Swapping side chains on a minibinder for a MarR-type protein

Target, an HTH marR-type domain-containing protein from Chloroflexota: MSSDSTSFSESSRRAFGQIIHLSMRNFWHFTREQGLSMAQIIALRQLYHQGEAGGCSVSHIGERLGVTNAAVSQSLDKLVHQGLVERKENPHDRRSKQISLTLEGEKMLKKSMRVQRSWIDELSTKLSVEEQAQIESAFRLLSKKINEME

Starting binder, 71 residues: SERERRRRIVRQLRRDFRYWLLFQEFLFADFLKENADKLGEKEREKLIKAFEKLVKLMKELFEEKIEEEYL

A model of the two together, with the target as the first chain:
Amino acid sequence: MSSDSTSFSESSRRAFGQIIHLSMRNFWHFTREQGLSMAQIIALRQLYHQGEAGGCSVSHIGERLGVTNAAVSQSLDKLVHQGLVERKENPHDRRSKQISLTLEGEKMLKKSMRVQRSWIDELSTKLSVEEQAQIESAFRLLSKKINEME
Amino acid sequence: SERERRRRIVRQLRRDFRYWLLFQEFLFADFLKENADKLGEKEREKLIKAFEKLVKLMKELFEEKIEEEYL
């Protein structure tokens, strides 16, 4: 019986799409459990990424998220109230506040990163030992074949 | 109406996907930074190009699902 490359392609695309969906769903559930929106988590990530530069402006965050400064400011007010971010005066421009993570904001963000990376572990609790072995073997074969394509 | 409900759902799903995708971009940037001393310039360039292709594929698969289920 010959292999059907169309069937493999369709199955592979379906599985990858399902993985994307699981990752999005887990991210959404985490944000709800923390009482945050996805936009607020992304704002926290932006601040973490820029943290060594002495914070981040409202305009920079708004540009990154594709939203107005007013919407960013409203989201940041909620994050300040929750103790996850703080506003500080910019020593070089008193009209512009710098936004930075608090220690609690950094802790929450690191937790979100662990949750995002743990979806495979969560999946494994739903699999039998035999199913885990099958999937593991498939991943090893895939990795081997991808390495041969270099 | 049902049509308007579907449009609202699709708009929300696209927004959520965009934010999730930005989060993946941050994870990839962290990976490159954490492994900077282990990667040559050629290897780094290959990983960036591979990630760009992955992003394109993820966008295509997401939109195919939207088309099939909501449009």

The site is helical. The target offers a nonpolar stretch that includes Phe16, Ile20, Met24, Phe27, Met38 and Ile42, bordered by Arg13, Arg45 and Arg64. The binder meets it with two helices, the first carrying a run of aromatic residues. All structures and binding effects here are computed, and none has been measured. Each design is built on, and compared with, the best so far, called the working design. Swapped residues always belong to the binder.

The first design has arginine in place of Trp20, threonine in place of Phe26 and glutamate in place of Leu61. On the target, Trp20 lies against Ile20, Ser23, Met24 and Phe27, Phe26 against Arg45, Gln46, His49 and Arg64, and Leu61 against Arg13 and Phe16. The design underperforms badly in silico, yielding no reliable complex. Stripping large nonpolar side chains from both helices probably removes too much buried surface.

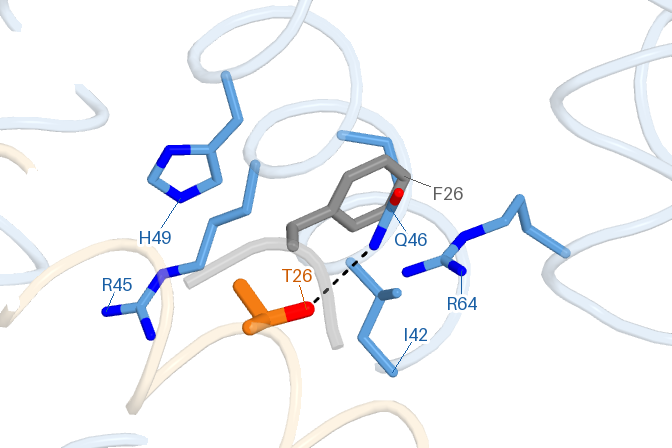
Threonine in place of Phe26 near target Arg45, Gln46, His49 and Arg64, with the old side chain gray, the new one orange and target residues blue. Throughout, dashed lines are the polar contacts of just the one model drawn; the description keeps to bonds found in a majority of the models.

Tyrosine in place of Phe26, alone, adds a hydroxyl to the ring beside target Arg45, Gln46, His49 and Arg64. Predicted binding is essentially unchanged. The tyrosine hydrogen bonds to target Gln46 and Arg64, perhaps only replacing bonds they would make with water. Phe26 stays.

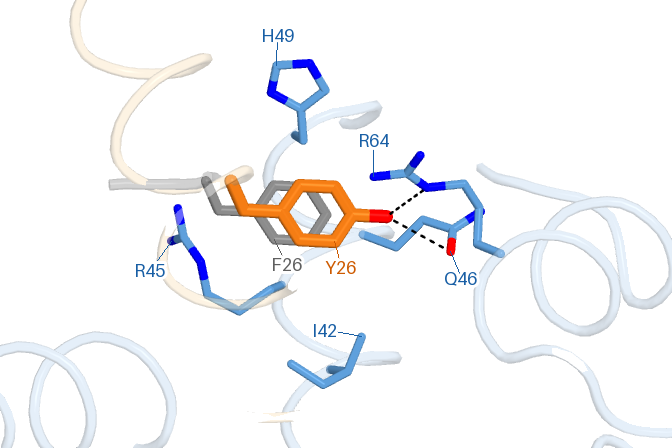
Tyrosine in place of Phe26, with target Arg45, Gln46, His49 and Arg64.

Next come asparagine in place of Leu13, isoleucine in place of Leu22 and tyrosine in place of Phe23. Leu13 has no lasting contact, Leu22 touches target Ile42 and Arg64, and Phe23 sits among target Phe27, Ile41, Ile42, Arg45, Met113 and Gln116. The set is predicted to strengthen binding and becomes the working design. Asn13 stays off the interface, Ile22 keeps only Ile42, and Tyr23 retains most of the ring's contacts while hydrogen bonding to target Ser112. A hydroxyl satisfied within a pocket could explain the gain, though no swap is isolated.

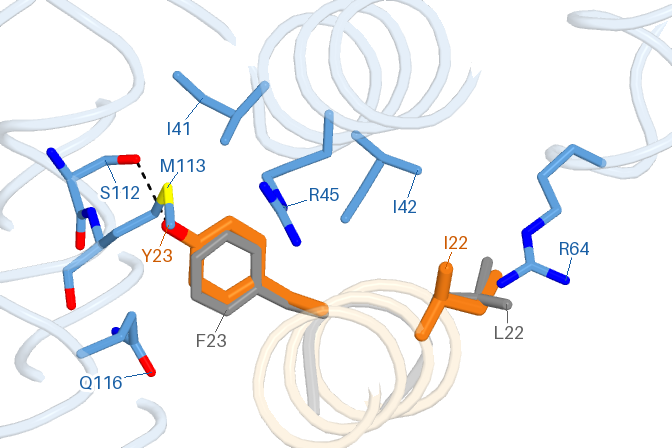
Tyrosine in place of Phe23 and isoleucine in place of Leu22, with target Ile42, Arg45, Arg64 and Ser112.

Glutamine in place of Tyr19 is combined with glutamate in place of Asp30 and aspartate in place of Glu60. Tyr19 covers target Met38, Ala39 and Leu65, while Asp30 and Glu60 form salt bridges with target Arg45 and Arg13, respectively. Predicted binding weakens sharply, and the model cannot place the binder with confidence. Both acidic swaps preserve charge, making the lost ring the likelier cause.

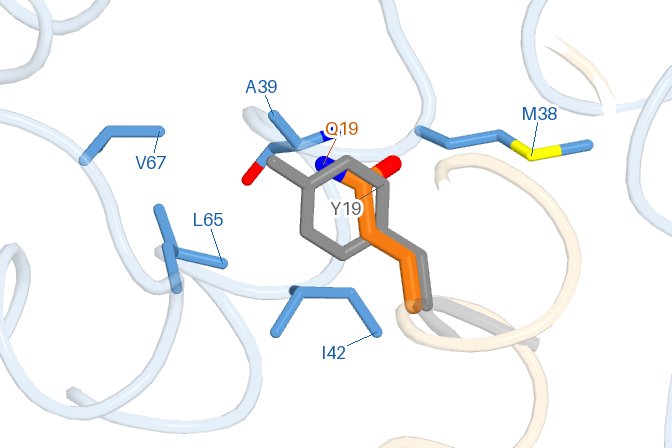
Glutamine in place of Tyr19, overlaid on the earlier pose, with target Met38, Ala39 and Leu65.

Another design puts leucine in place of Trp20, valine in place of Leu61 and leucine in place of Lys65. Trp20 spans target Ile20, Met24 and Phe27 and hydrogen bonds to Ser23; Leu61 meets target Arg13, Phe16 and Ile20; Lys65 grazes target His21. It falls far behind in silico, with no dependable binding mode. Leucine is nonpolar, but may be unable to replace the indole's broad face and hydrogen bond donor.

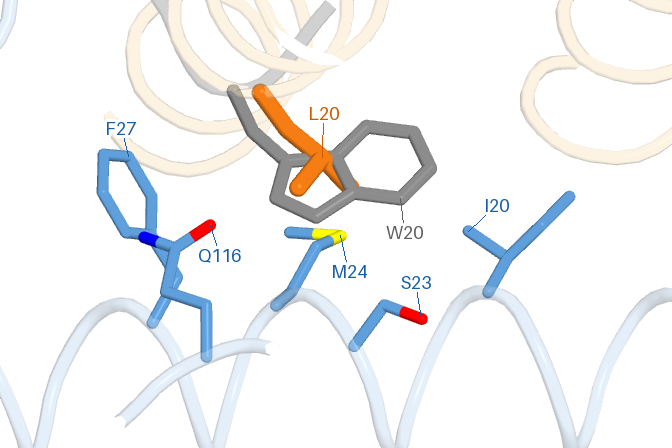
Leucine in place of Trp20, with target Ile20, Ser23, Met24 and Phe27.

Isoleucine in place of Leu27 comes with tyrosine in place of Phe62 and histidine in place of Lys65. The old residues touch target Met113, Met24 and, faintly, His21, respectively. This design outperforms in silico, and all three swaps are carried forward. Ile27 keeps Met113. Tyr62 reaches target Ile20, His21 and Met24 and hydrogen bonds to His21, while His65 rests against target Gly17, Gln18 and His21. The second helix plausibly benefits from covering more surface, since glycine leaves room for a ring to approach.

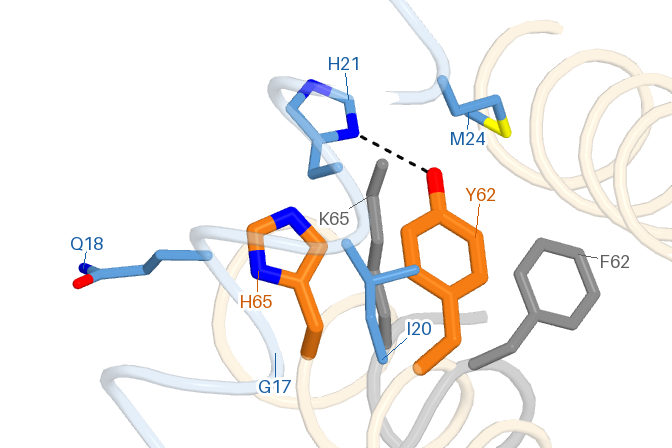
Tyrosine in place of Phe62 and histidine in place of Lys65, with target Gly17, Gln18, Ile20, His21 and Met24.

Isoleucine in place of Asp16 changes a side chain lying against target Met24 and Met38. The swap is predicted to strengthen binding and joins the working design. Ile16 keeps both methionines and adds target Trp28. This gain belongs to a single swap, and the likely reason is that a branched hydrocarbon suits this greasy patch, where a carboxylate gives up water without finding a countercharge.

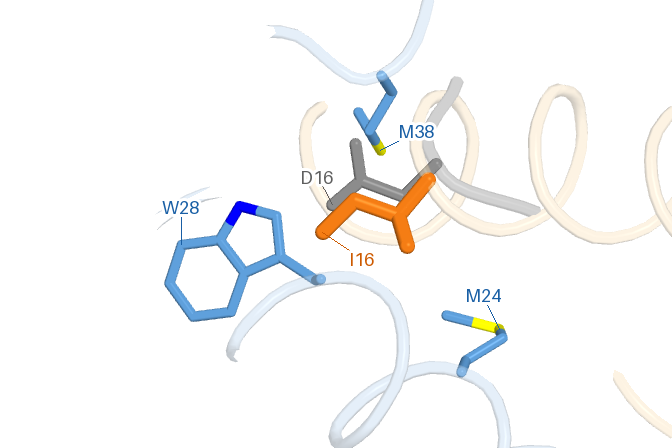
Isoleucine in place of Asp16, with target Met24, Trp28 and Met38.

The next design has arginine in place of Tyr19, arginine in place of Glu64 and isoleucine in place of Glu68. Tyr19 touches target Met38 and Ala39; Glu64 pairs with target Arg13 and Glu68 with target Arg14. Binding is predicted to weaken greatly. Arg19 shifts to target Ile42, which the binder's Ile22 and Tyr23 lose, and both salt bridges disappear. Disturbed packing and extra positive charge facing an arginine-rich site may both contribute.

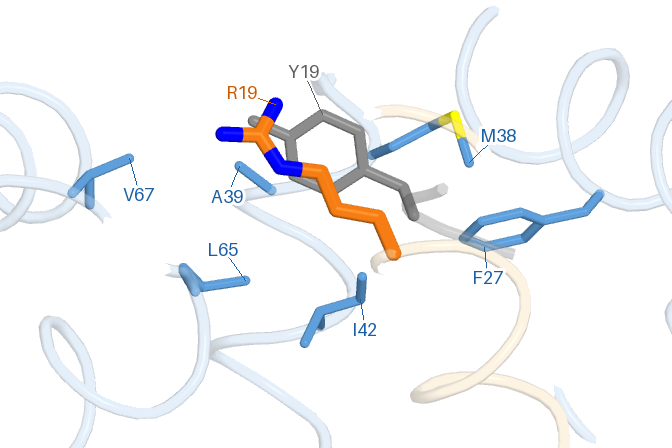
Arginine in place of Tyr19, with target Met38, Ala39 and Ile42.

Leucine in place of Phe26, phenylalanine in place of His65 and arginine in place of Glu68 are tried together. The old residues meet the target around Arg45 and His49, around Gly17 and His21, and at Arg14, respectively. The design comes out level in silico and is not kept. Leu26 loses only His49, Phe65 preserves the histidine's contacts, and Arg68 sits near the like-charged target Arg14. These positions seem accommodating.

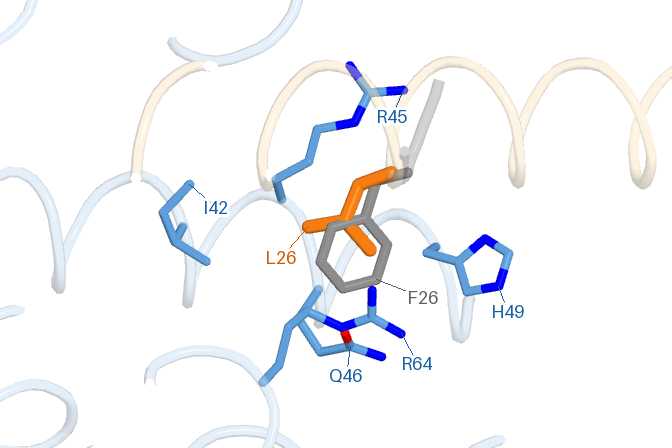
Leucine in place of Phe26, with target Arg45, Gln46, His49 and Arg64.

Methionine in place of Ile16 accompanies leucine in place of Glu60 and arginine in place of Glu64. Ile16 contacts target Met24, Trp28 and Met38, and both glutamates pair with target Arg13. The result is a steep drop in predicted binding. Met16 keeps the same neighbors, but Leu60 makes no lasting contact and Arg64 brings positive charge close to Arg13. Losing the acids there is the more probable cause.

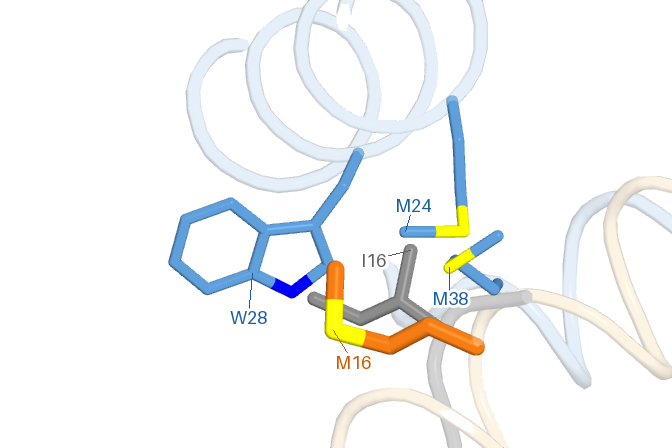
Methionine in place of Ile16, with target Met24, Trp28 and Met38.

Then come serine in place of Ile16, valine in place of Phe17 and leucine in place of Ile22. Ile16 and Phe17 share target Met24, Phe17 also reaches target Ile20, and Ile22 touches target Ile42. The design underperforms severely in silico, and its placement is uncertain. Leu22 was present at the start, so suspicion falls on shrinking two adjacent nonpolar side chains.

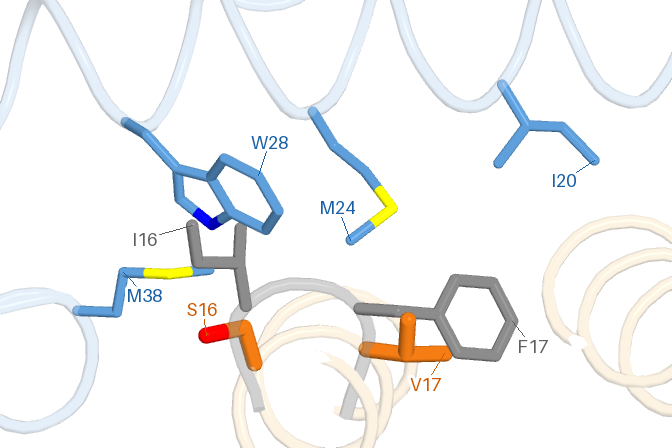
Serine in place of Ile16 and valine in place of Phe17, with target Ile20, Met24, Trp28 and Met38.

Leucine in place of the binder's Arg14, which has no stable contact, joins leucine in place of Phe26 and arginine in place of Glu68. Phe26 lies by target Arg45 and His49, and Glu68 pairs with the target's own Arg14. Predicted binding holds about steady, and the working design stands. Leu14 remains off the interface, and Leu26 keeps target Arg45, Gln46 and Arg64, suggesting again that this position needs no ring.

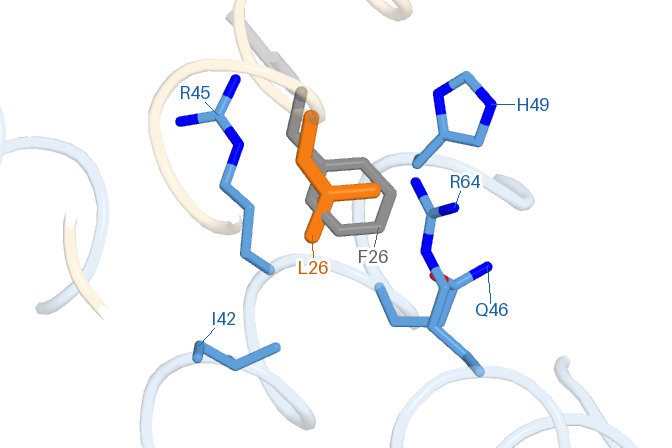
Leucine in place of Phe26, beside target Arg45, Gln46, His49 and Arg64.

Threonine in place of Asp30 alters a residue that forms a salt bridge with target Arg45, hydrogen bonds to His49 and touches Tyr48. It makes little difference in silico and is not adopted. Thr30 hydrogen bonds to both Arg45 and His49, so a neutral polar group apparently serves as well as the charge.

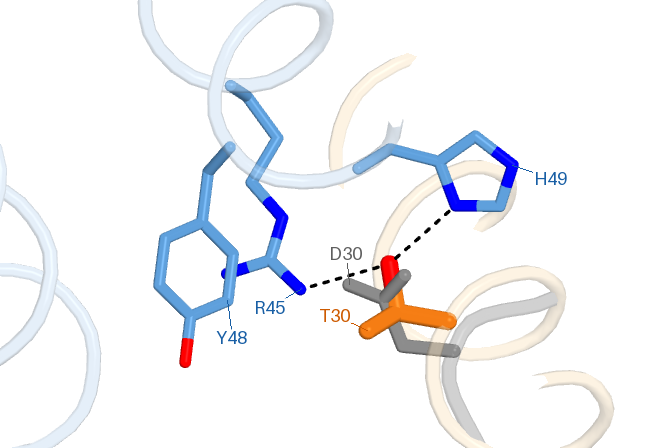
Threonine in place of Asp30, with target Arg45, Tyr48 and His49.

Aspartate in place of Ile16 is grouped with aspartate in place of Ile27 and serine in place of His65. The old residues cover the target's Trp28 patch, Met113 and the Gly17 region, respectively. Together they are predicted to weaken binding substantially. Asp27 gains a salt bridge with target Arg45 and Ser65 a hydrogen bond to target His21, but Asp16 loses target Met24. The new polar bonds seem not to repay the lost packing, and the first swap undoes an established predicted gain.

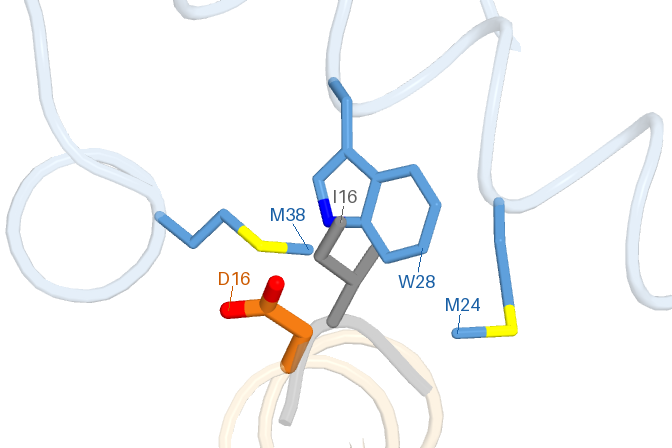
Aspartate in place of Ile16, with target Met24, Trp28 and Met38.

Another combination is histidine in place of Gln12, valine in place of Leu61 and arginine in place of Tyr70. Gln12 brushes target Trp28, Leu61 touches target Arg13, Phe16 and Ile20, and Tyr70 skims target His21. The computed outcome is a tie, so nothing is carried forward. His12 settles against Trp28, Arg70 has no lasting contact, and Val61 loses Ile20 while binder Leu54, Leu57 and Met58 engage target Phe16. Valine's acceptance here points toward the loss of Trp20 in the earlier design containing Val61.

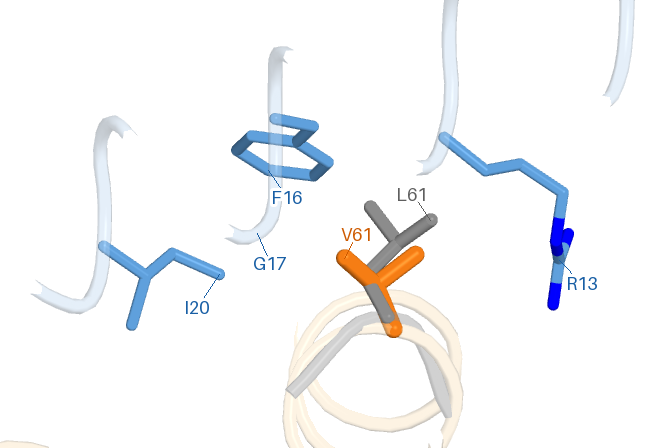
Valine in place of Leu61, with target Arg13, Phe16, Gly17 and Ile20.

Glutamate in place of Ile16 comes with phenylalanine in place of Tyr62 and arginine in place of His65. Ile16 and Tyr62 both touch target Met24, while Tyr62 and His65 flank target His21. This design underperforms by a wide margin in silico. Glu16 loses Met24, Phe62 only grazes it, and Arg65 hardly reaches His21. A charge in the nonpolar patch and a loosened second helix probably share the blame.

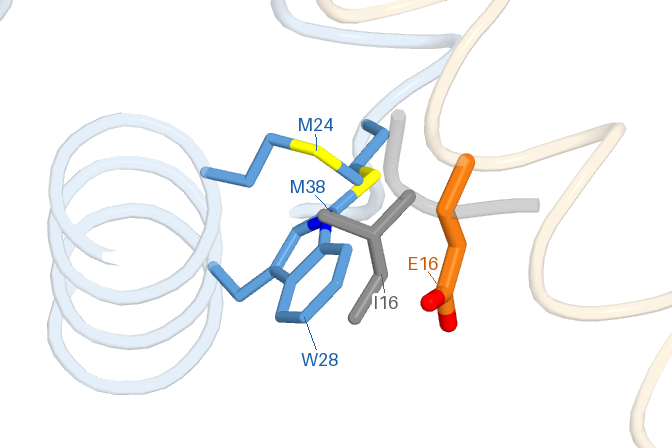
Glutamate in place of Ile16, with target Met24, Trp28 and Met38.

Tyrosine in place of Phe17, arginine in place of Gln24 and proline in place of Glu64 form the next design. Phe17 contacts target Ile20 and Met24, Gln24 hydrogen bonds to target Gln116, and Glu64 pairs with target Arg13. Predicted binding is much weaker, and no trustworthy complex emerges. Proline may disrupt the second helix, or the added hydroxyl may lack a partner; the swaps cannot be separated.

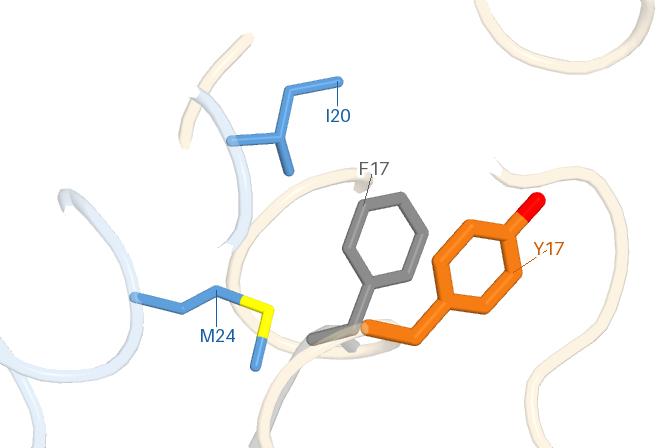
Tyrosine in place of Phe17, overlaid on the earlier pose, with target Ile20 and Met24.

Arginine in place of Glu68, on its own, reverses the charge that pairs with target Arg14. Binding is predicted to stay about the same, and Glu68 is retained. Arg68 lies against Arg14 despite their like charges. Near the end of the helix, water probably screens either pairing.

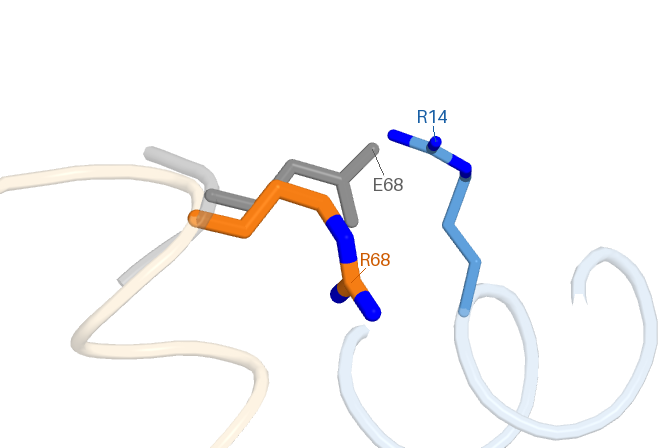
Arginine in place of Glu68, with target Arg14.

Arginine in place of Tyr62 replaces a ring that touches target Ile20, His21 and Met24 and hydrogen bonds to His21. The swap is predicted to weaken binding and is dropped. Arg62 finds no lasting contact, and binder Phe17 also loses target Ile20. A flexible, charged chain appears to be a poor substitute on this largely nonpolar surface.

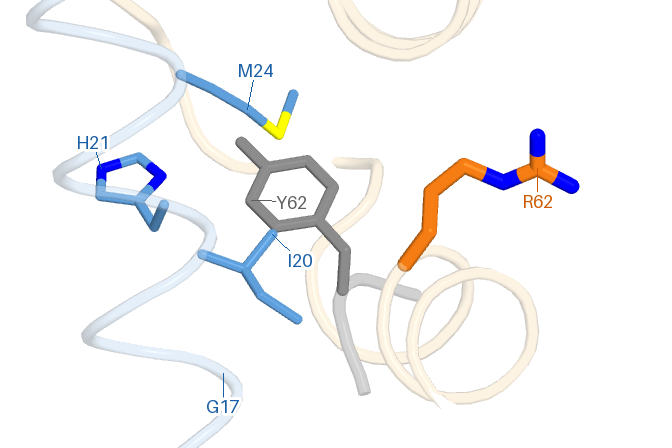
Arginine in place of Tyr62, with target Gly17, Ile20, His21 and Met24.

The best design overall carries Asn13, Ile16, Ile22, Tyr23, Ile27, Tyr62 and His65. It far outperforms the start in silico, with a confidently modelled interface.

Final binder: SERERRRRIVRQNRRIFRYWLIYQEFIFADFLKENADKLGEKEREKLIKAFEKLVKLMKELYEEHIEEEYL

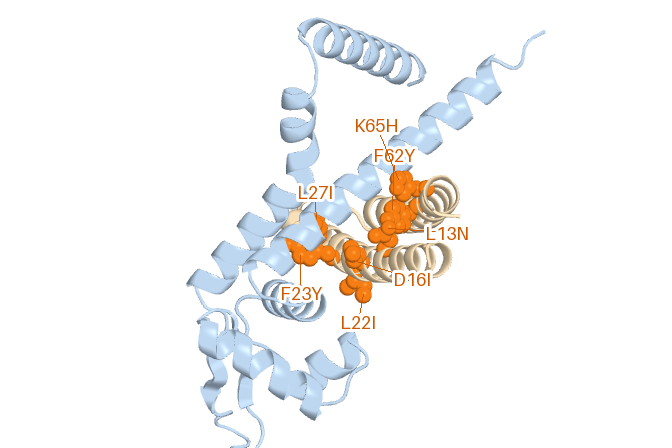
The final complex, with the target pale blue, the binder pale orange and side chains that differ from the start as orange spheres.

The predictions favor a binder that covers the target's nonpolar stretch with large side chains. Single swaps support isoleucine over aspartate at binder position 16, against target Met24, Trp28 and Met38, and tyrosine over arginine at 62, beside target His21. Combined swaps suggest keeping binder Phe17, Tyr19 and Trp20, tyrosine at 23 to reach target Ser112, a nonpolar residue at 27, a ring at 65, and acids at 60 and 64 facing target Arg13.

There is more freedom elsewhere on the binder: position 26 accepts phenylalanine, tyrosine or leucine, 30 aspartate or threonine, 61 leucine or valine, and 68 either charge. The predictions argue against shrinking the aromatic core, putting charge on the nonpolar patches, facing target Arg13 with arginine, and giving up packing to gain polar bonds at the edge.